Design review of a nanobody against a lipoyl-binding domain-containing protein

The site on this lipoyl-binding domain-containing protein mixes leucine and tryptophan side chains with acidic residues, lysines and an exposed stretch of N-terminal backbone. A binder has to cover the nonpolar surface without stranding the polar groups around it. All structures and outcomes here are computed, not measured, with each effect inferred by comparing predicted interfaces.

Target sequence: MTHLKKKDGLWILHNDKDFCMGLTKEMQDELGEVSFVSFPKIGQTIKAGEPFLEVEAEKAVSEFKSPVTGVVSSINEKAEKDPAALNTEDELDAWLLSFRQVDVEEFETL

Starting nanobody: EVQLLESGGGEVQPGGSLRLSCAASGFTFSKYSMSWYRQAPGKQREWVSIIFVGGSTNYAESVKGRFTISRDNAKNTLYLQMSSLRAEDTAVYYCARFKKLSSDSTDDDLLYWGQGTLVTVKP

This is the structural model for those sequences.
Amino acid sequence: MTHLKKKDGLWILHNDKDFCMGLTKEMQDELGEVSFVSFPKIGQTIKAGEPFLEVEAEKAVSEFKSPVTGVVSSINEKAEKDPAALNTEDELDAWLLSFRQVDVEEFETL
Amino acid sequence: EVQLLESGGGEVQPGGSLRLSCAASGFTFSKYSMSWYRQAPGKQREWVSIIFVGGSTNYAESVKGRFTISRDNAKNTLYLQMSSLRAEDTAVYYCARFKKLSSDSTDDDLLYWGQGTLVTVKP
Repeated sequence: MTHLKKKDGLWILHNDKDFCMGLTKEMQDELGEVSFVSFPKIGQTIKAGEPFLEVEAEKAVSEFKSPVTGVVSSINEKAEKDPAALNTEDELDAWLLSFRQVDVEEFETL
Repeated sequence: EVQLLESGGGEVQPGGSLRLSCAASGFTFSKYSMSWYRQAPGKQREWVSIIFVGGSTNYAESVKGRFTISRDNAKNTLYLQMSSLRAEDTAVYYCARFKKLSSDSTDDDLLYWGQGTLVTVKP
């Protein structure tokens, strides 16, 4: 079963042990054109409540904290090379990273 | 109207290979990320793989290294190449496209599905 939740400018997709996070359209509008993203490394552990990623953009610099704990399995490499790829028509295309081994209880309480 | 039609399922021995296809219509195929899901008897539908508009791919851990998702935008077709098949891969496989992302949505509220194609890996 796939669940979607939105919190603090992020959308989070969850299926079983796999999670994907990205920027909501609302957050994209607040940021404007994205110029830099500080991606975590594949294999890095991200803990709930800890900053994991920073976005620098036309209108703002935003630091994002993960709502859930997990290990990074992939990053959006296109956005790493071209941050403006995060300014999208479809919210799913503004994905940032995926991760695994998340505490499902944390996600369910969002 | 979004339409997704899966094909290529069948019976296969353990360790075998199959290639699934999904013919898509009713939307501009190249503008959307596409996914594969599967449902084994008596279980909930589970995510298998996604290919994003930009070409990046991701896989469920259970299929990583064995399955490859790809697409042909000129033919409006999504593919899943399955290899090293195991009995636990037996399922109906569905092509899927996300609808508009709405908070607290699940399954049919979140995704368009095809009717599915059955893959049976003999014990």

Numbering is sequential along each chain, not by an antibody scheme. Residues belong to the binder unless marked as the target's.

The first mutant is p.Ser56Val + p.Ser103Tyr. Ser56 in CDR2 rests on target Trp95, and Ser103 in CDR3 hydrogen-bonds to the backbone of target Lys6. The predicted effect is strongly negative. The binder cannot be placed reliably, so there are no contacts to explain the loss.

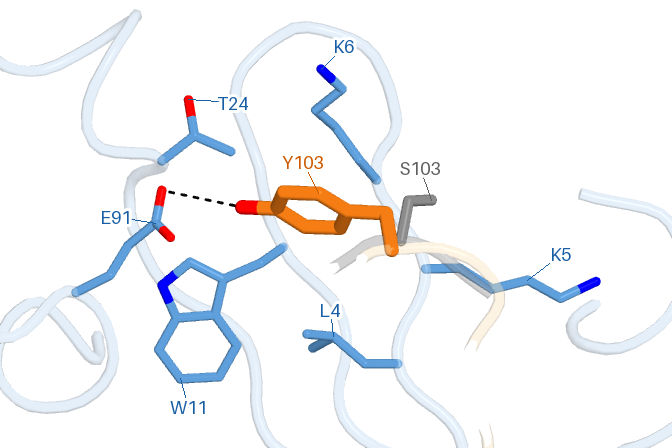
The p.Ser103Tyr site, with the old side chain gray, the new one orange, and target residues including Lys6 and Trp11 blue. These views use one predicted model apiece and draw its polar contacts as dashes; a bond that most other predictions lack is treated as absent in the text.

In p.Tyr32Lys + p.Val53Thr, Tyr32 of CDR1 grazes target Asp90 and Val53 of CDR2 lies against target Asp93. The modelled interface improves, and both mutations are kept. Lys32 remains marginal, while Thr53 adds a hydrogen bond to target Asp93. A hydroxyl probably suits that carboxylate better than the methyl it replaces.

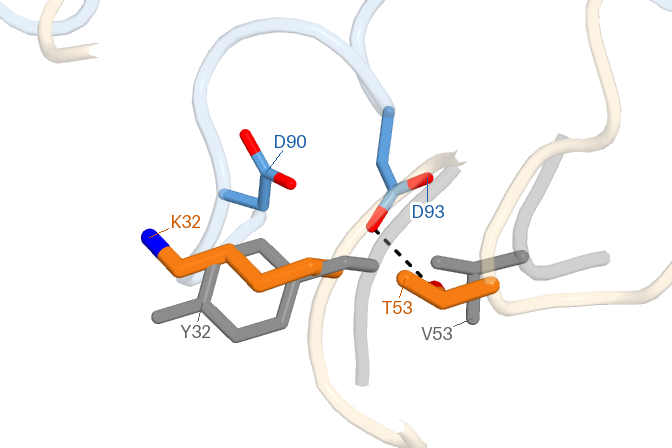
The p.Tyr32Lys + p.Val53Thr sites with target Asp90 and Asp93.

Next, p.Ser33Leu + p.Asp104Glu changes a CDR1 serine that touches target Leu92 and hydrogen-bonds to target Asp93, and a CDR3 aspartate paired by its backbone with target Leu4. This mutant comes out far behind in the prediction, with no trustworthy binding geometry. Leucine may crowd a small polar site, but either mutation could be responsible.

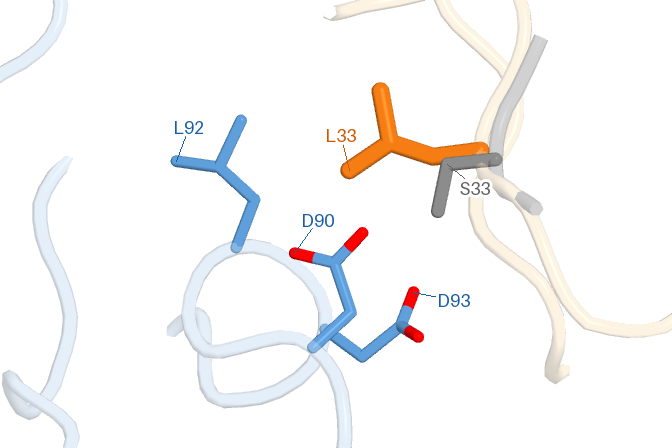
The p.Ser33Leu site with target Asp90, Leu92 and Asp93.

The mutant p.Ser33Ala + p.Ser105Asp alters the same serine along with Ser105, another CDR3 backbone partner of target Leu4. It is disfavored by the calculation. Ala33 still touches target Leu92 and Asp105 keeps the backbone bond, so the lost hydrogen bond to target Asp93 is a plausible cost.

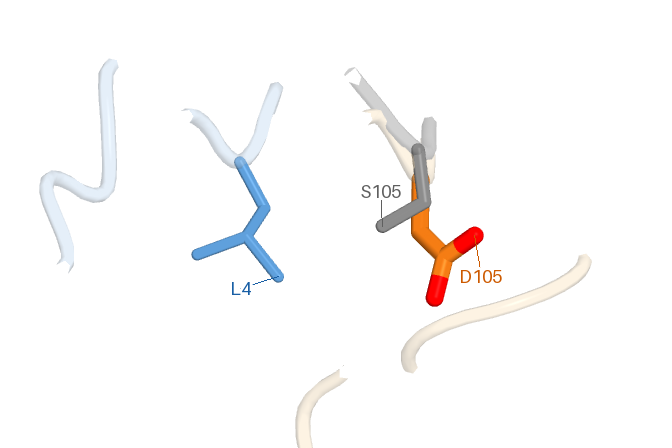
The p.Ser105Asp site with target Leu4.

With p.Tyr59Phe + p.Ser105Gly, the changes fall on a CDR2 tyrosine that brushes target Asp18 and again on the serine paired with target Leu4. The modelled interface deteriorates sharply. Both positions keep their contacts, but Trp47 loses a hydrogen bond to target Asn15 and Ser103 leaves target Lys6. Despite some new packing elsewhere, glycine's flexibility may unsettle the loop.

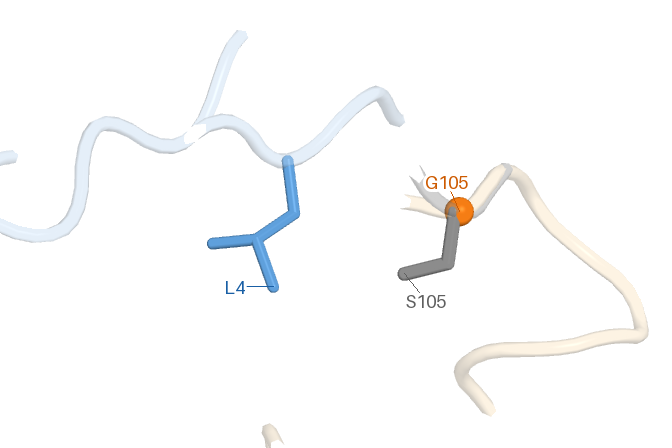
The p.Ser105Gly site with target Leu4.

Both mutations in p.Gly54Pro + p.Asn58Ile lie in CDR2, where Gly54 hardly reaches target Lys78 and Asn58 hydrogen-bonds to target Ser74 and Ser98. The predicted effect is positive, making this the best design so far. Pro54 meets target Lys78, Ile58 lies against target Cys20, Trp95 and Ser98, and Lys64 gains a bond to the backbone of target Ser73. Nonpolar burial may outweigh the lost hydrogen bonds, and proline may steady the loop.

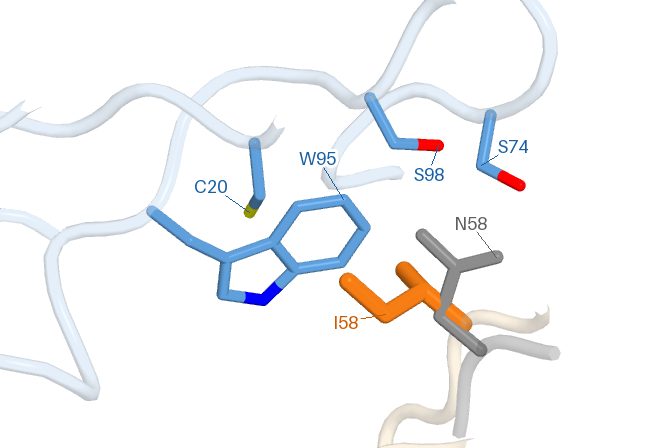
The p.Asn58Ile site with target Cys20, Ser74, Trp95 and Ser98.

In CDR3, p.Leu101Trp + p.Thr106Asp replaces a leucine nestled among target Leu4, Trp11, Glu91 and Leu92, and a threonine touching target Met1 and His3. The pair is expected to hurt. Trp101 keeps the leucine's contacts and adds packing against target Lys6, but Asp106 has no lasting partner, and Ser103 and Asp104 lose hydrogen bonds. A looser hold on the target's N-terminal segment is the likely cost.

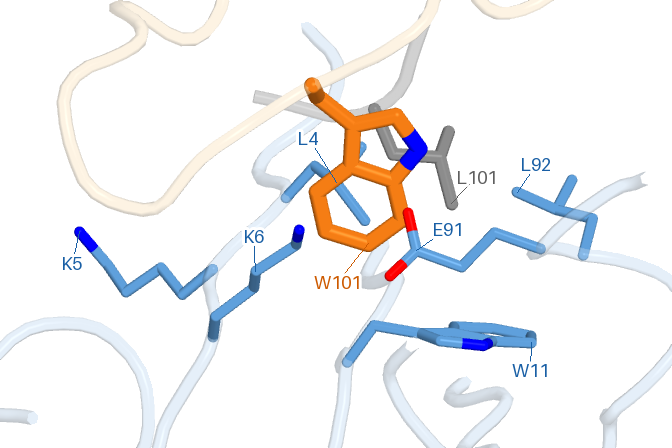
The p.Leu101Trp site with target Leu4, Lys6, Trp11, Glu91 and Leu92.

The mutant p.Pro54Ala + p.Ser103Thr changes the proline beside target Lys78 and the serine bonded to target Lys6. It comes out behind in the prediction. Ala54 retains its contact, whereas Thr103 loses the hydrogen bond and Asp107 gives up backbone pairing with target Thr2. A branched side chain may fit poorly at 103.

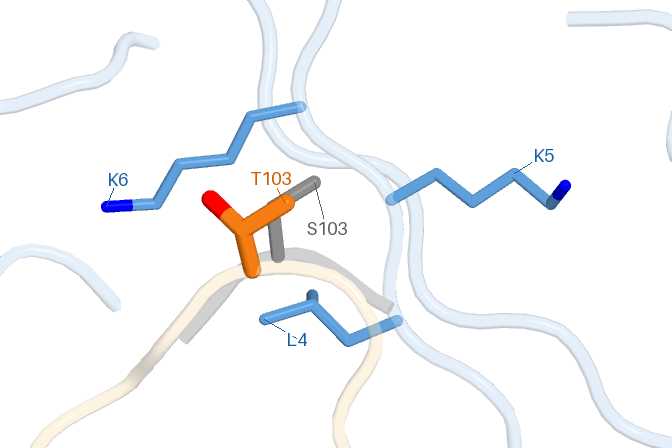
The p.Ser103Thr site with target Leu4, Lys5 and Lys6.

In p.Thr53Lys + p.Phe98Ile, the threonine is hydrogen-bonded to target Asp93 and the CDR3 phenylalanine covers target Leu13 and Leu92. The calculation strongly disfavors this mutant. Lys53 trades the hydrogen bonds for a salt bridge, Ile98 misses target Leu13, and Leu101 parts from target Leu92. The charge pair apparently cannot repay the lost bonds and packing.

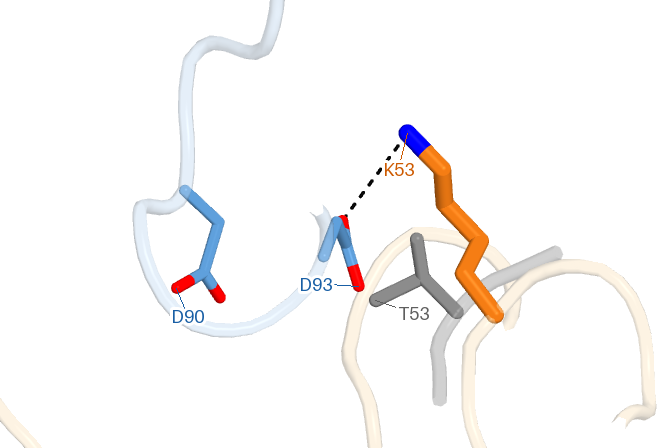
The p.Thr53Lys site with target Asp90 and Asp93.

Next comes p.Phe52Glu + p.Ser102Met. Phe52 in CDR2 sits on target Leu92 and Trp95, while Ser102 in CDR3 only skims target Leu4. The predicted effect is large and negative. Met102 stays peripheral. Glu52 hydrogen-bonds to target Trp95 but leaves target Leu92 and approaches target Asp93, probably exchanging hydrophobic contact for charge repulsion.

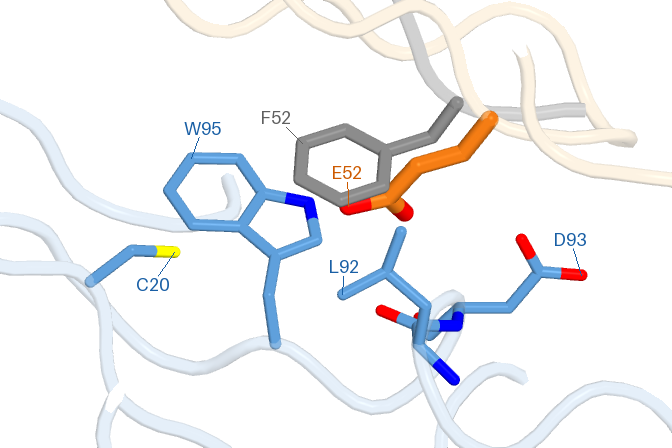
The p.Phe52Glu site with target Leu92, Asp93 and Trp95.

The pair p.Pro54Ser + p.Thr106Ser alters the residues touching target Lys78 and target Met1 and His3, respectively. The prediction is essentially unchanged, and neither mutation is kept. Both serines preserve the packing, and Ser54 adds a backbone hydrogen bond with target Lys78, suggesting that both positions tolerate a small polar residue.

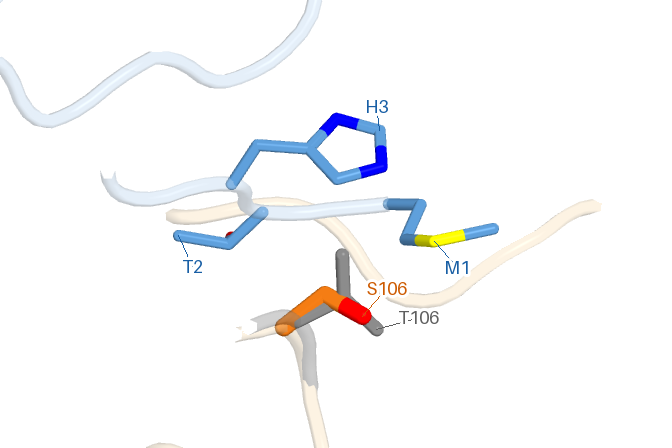
The p.Thr106Ser site with target Met1, Thr2 and His3.

In p.Thr53Val + p.Thr106Asp, one threonine bonds to target Asp93 and the other rests on target Met1 and His3. The modelled interface deteriorates. Val53 keeps the backbone hydrogen bond but lacks the side-chain one, Asp106 scarcely reaches target Met1, and Asp107 and Leu110 lose N-terminal contacts. Both mutations plausibly contribute.

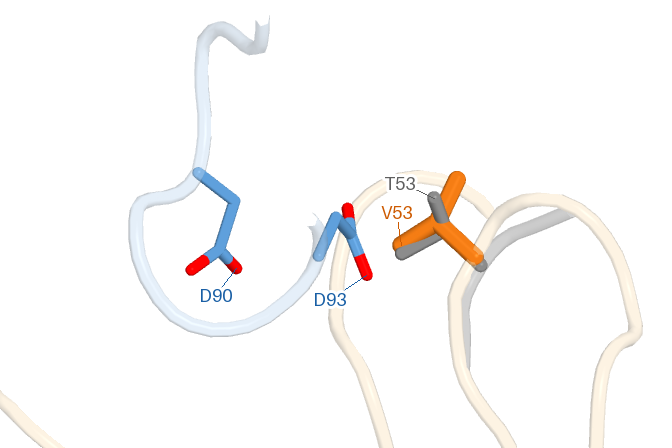
The p.Thr53Val site with target Asp90 and Asp93.

The mutant p.Pro54His + p.Asp104Tyr puts aromatic rings at the positions touching target Lys78 and pairing with target Leu4. It is expected to hurt. His54 keeps its contact, but Tyr104 leans on target Lys5 in place of the backbone bond, and Arg45 and Ser103 also lose hydrogen bonds. CDR3 may be sitting less squarely along the target strand.

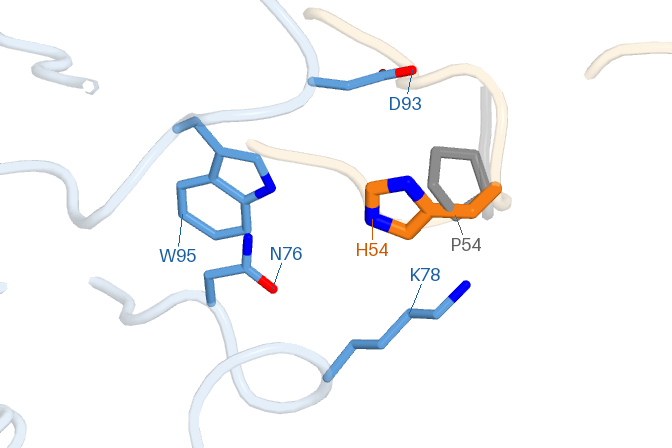
The p.Pro54His site with target Asn76, Lys78, Asp93 and Trp95.

With p.Leu101Trp + p.Leu111Phe, the leucine among target Leu4, Trp11, Glu91 and Leu92 changes alongside a CDR3 leucine with no persistent contact. This mutant comes out ahead in the prediction, and both mutations are carried forward. Trp101 spans target Leu4, Lys5, Lys6 and Trp11 and hydrogen-bonds to target Glu91, while Phe111 reaches target Leu4. The pose shifts, with Ser33 switching from target Asp93 to Asp90. The rings probably cover more nonpolar surface. Since Trp101 falls behind when paired with Asp106, the accompanying mutation matters.

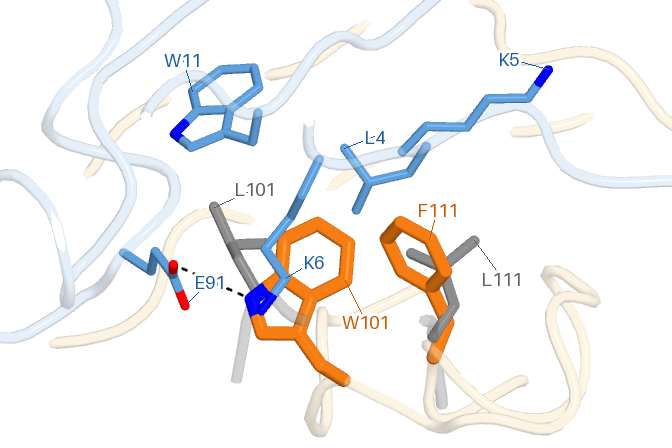
The p.Leu101Trp + p.Leu111Phe sites, with the old binder overlaid on the new pose beside target Leu4, Lys5, Lys6, Trp11 and Glu91.

In p.Ile58Glu + p.Ser105Asp, the isoleucine covers target Cys20 and Trp95, and the serine now makes a backbone hydrogen bond with target Thr2. The predicted effect is negative. Asp105 keeps that bond, while Glu58 bonds to target Ser74 and Ser98 and leaves target Cys20. This resembles the original asparagine and suggests a preference for nonpolar packing, although Asp105 may share the blame.

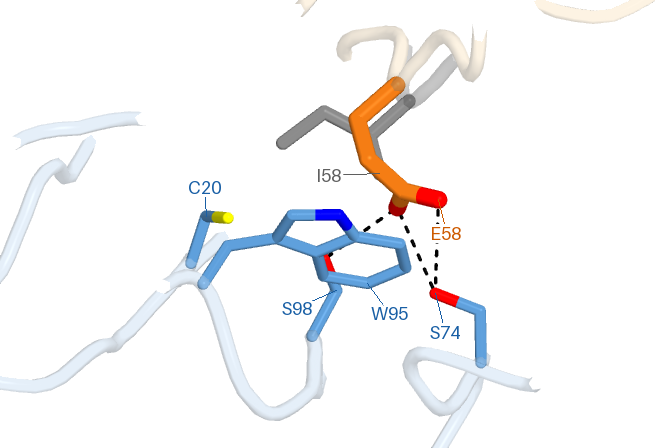
The p.Ile58Glu site with target Cys20, Ser74, Trp95 and Ser98.

The mutant p.Ser33Gly + p.Ser105Asp replaces the serines bonded to target Asp90 and Thr2. The calculation disfavors it. Gly33 reaches target Asp90 through a backbone bond, but Asp105 disengages, and Ile50 and Phe98 lose target Leu13 and Leu4, respectively. That reduced packing may explain the result.

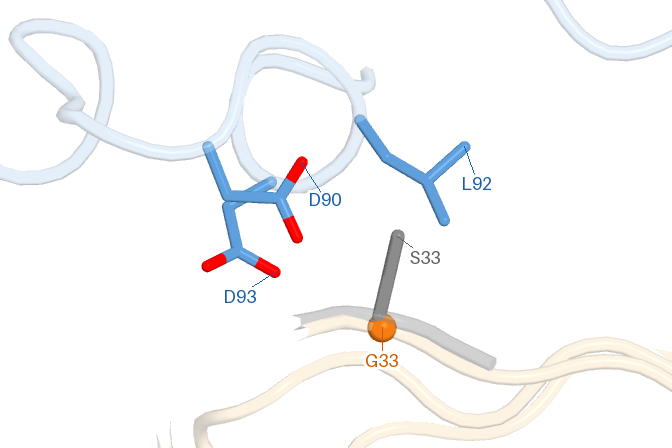
The p.Ser33Gly site with target Asp90, Leu92 and Asp93.

The pair p.Pro54Gly + p.Trp101Leu returns the proline on target Lys78 and the tryptophan bonded to target Glu91 to their starting identities. The modelled interface deteriorates greatly. Gly54 nearly loses contact, and Leu101 lacks both the hydrogen bond and the reach to target Lys5. Renewed contacts of Ser33 with target Leu92 and Asp93 apparently do not compensate.

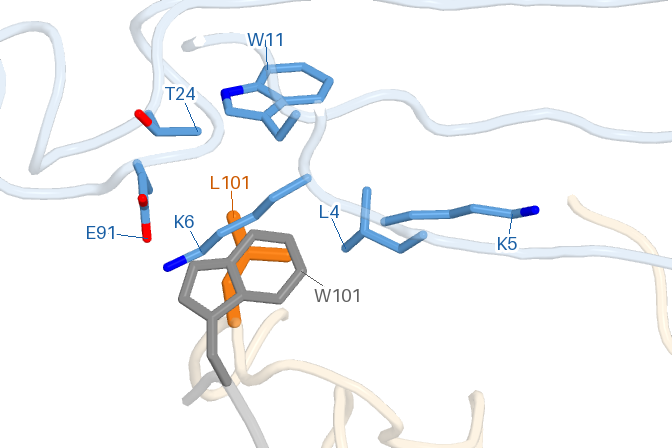
The p.Trp101Leu site with target Leu4, Lys5, Lys6, Trp11 and Glu91.

The best design overall carries p.Tyr32Lys + p.Val53Thr + p.Gly54Pro + p.Asn58Ile + p.Leu101Trp + p.Leu111Phe. It comes out far ahead of the start in the prediction, with a confidently modelled interface.

Final nanobody: EVQLLESGGGEVQPGGSLRLSCAASGFTFSKKSMSWYRQAPGKQREWVSIIFTPGSTIYAESVKGRFTISRDNAKNTLYLQMSSLRAEDTAVYYCARFKKWSSDSTDDDLFYWGQGTLVTVKP

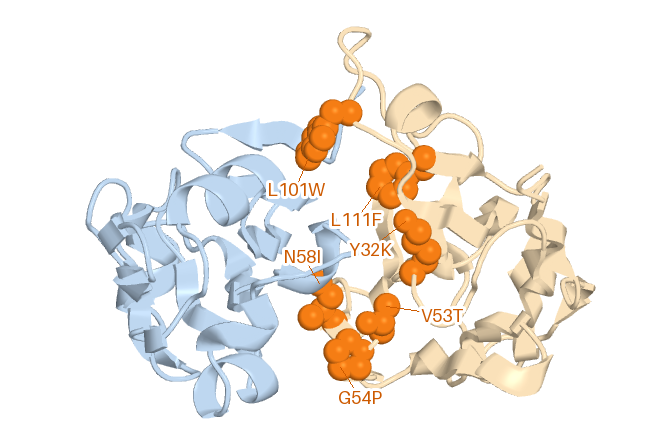
The final complex, with the target pale blue, the binder pale orange and side chains that differ from the start as orange spheres.

Because the mutations come in pairs, preferences at single positions are inferences. The predictions favor broad hydrophobic coverage: aromatic rings at 52 and 98 over target Leu92, isoleucine at 58 against target Cys20 and Trp95, and Trp101 with Phe111 around target Leu4. Beside target Asp90 and Asp93 they favor small hydroxyl donors, Ser33 and Thr53, with proline or possibly serine at 54 facing target Lys78.

They also favor keeping residues 103 to 107 close to their starting chemistry, so that CDR3 can hydrogen-bond along the target's N-terminal segment. The changes to avoid, as far as these predictions go, are acidic residues at 52, 58, 105 or 106, larger side chains at 103 or 104, glycine at 105, and loss of the hydroxyls at 33 and 53 or the rings at 52 and 98.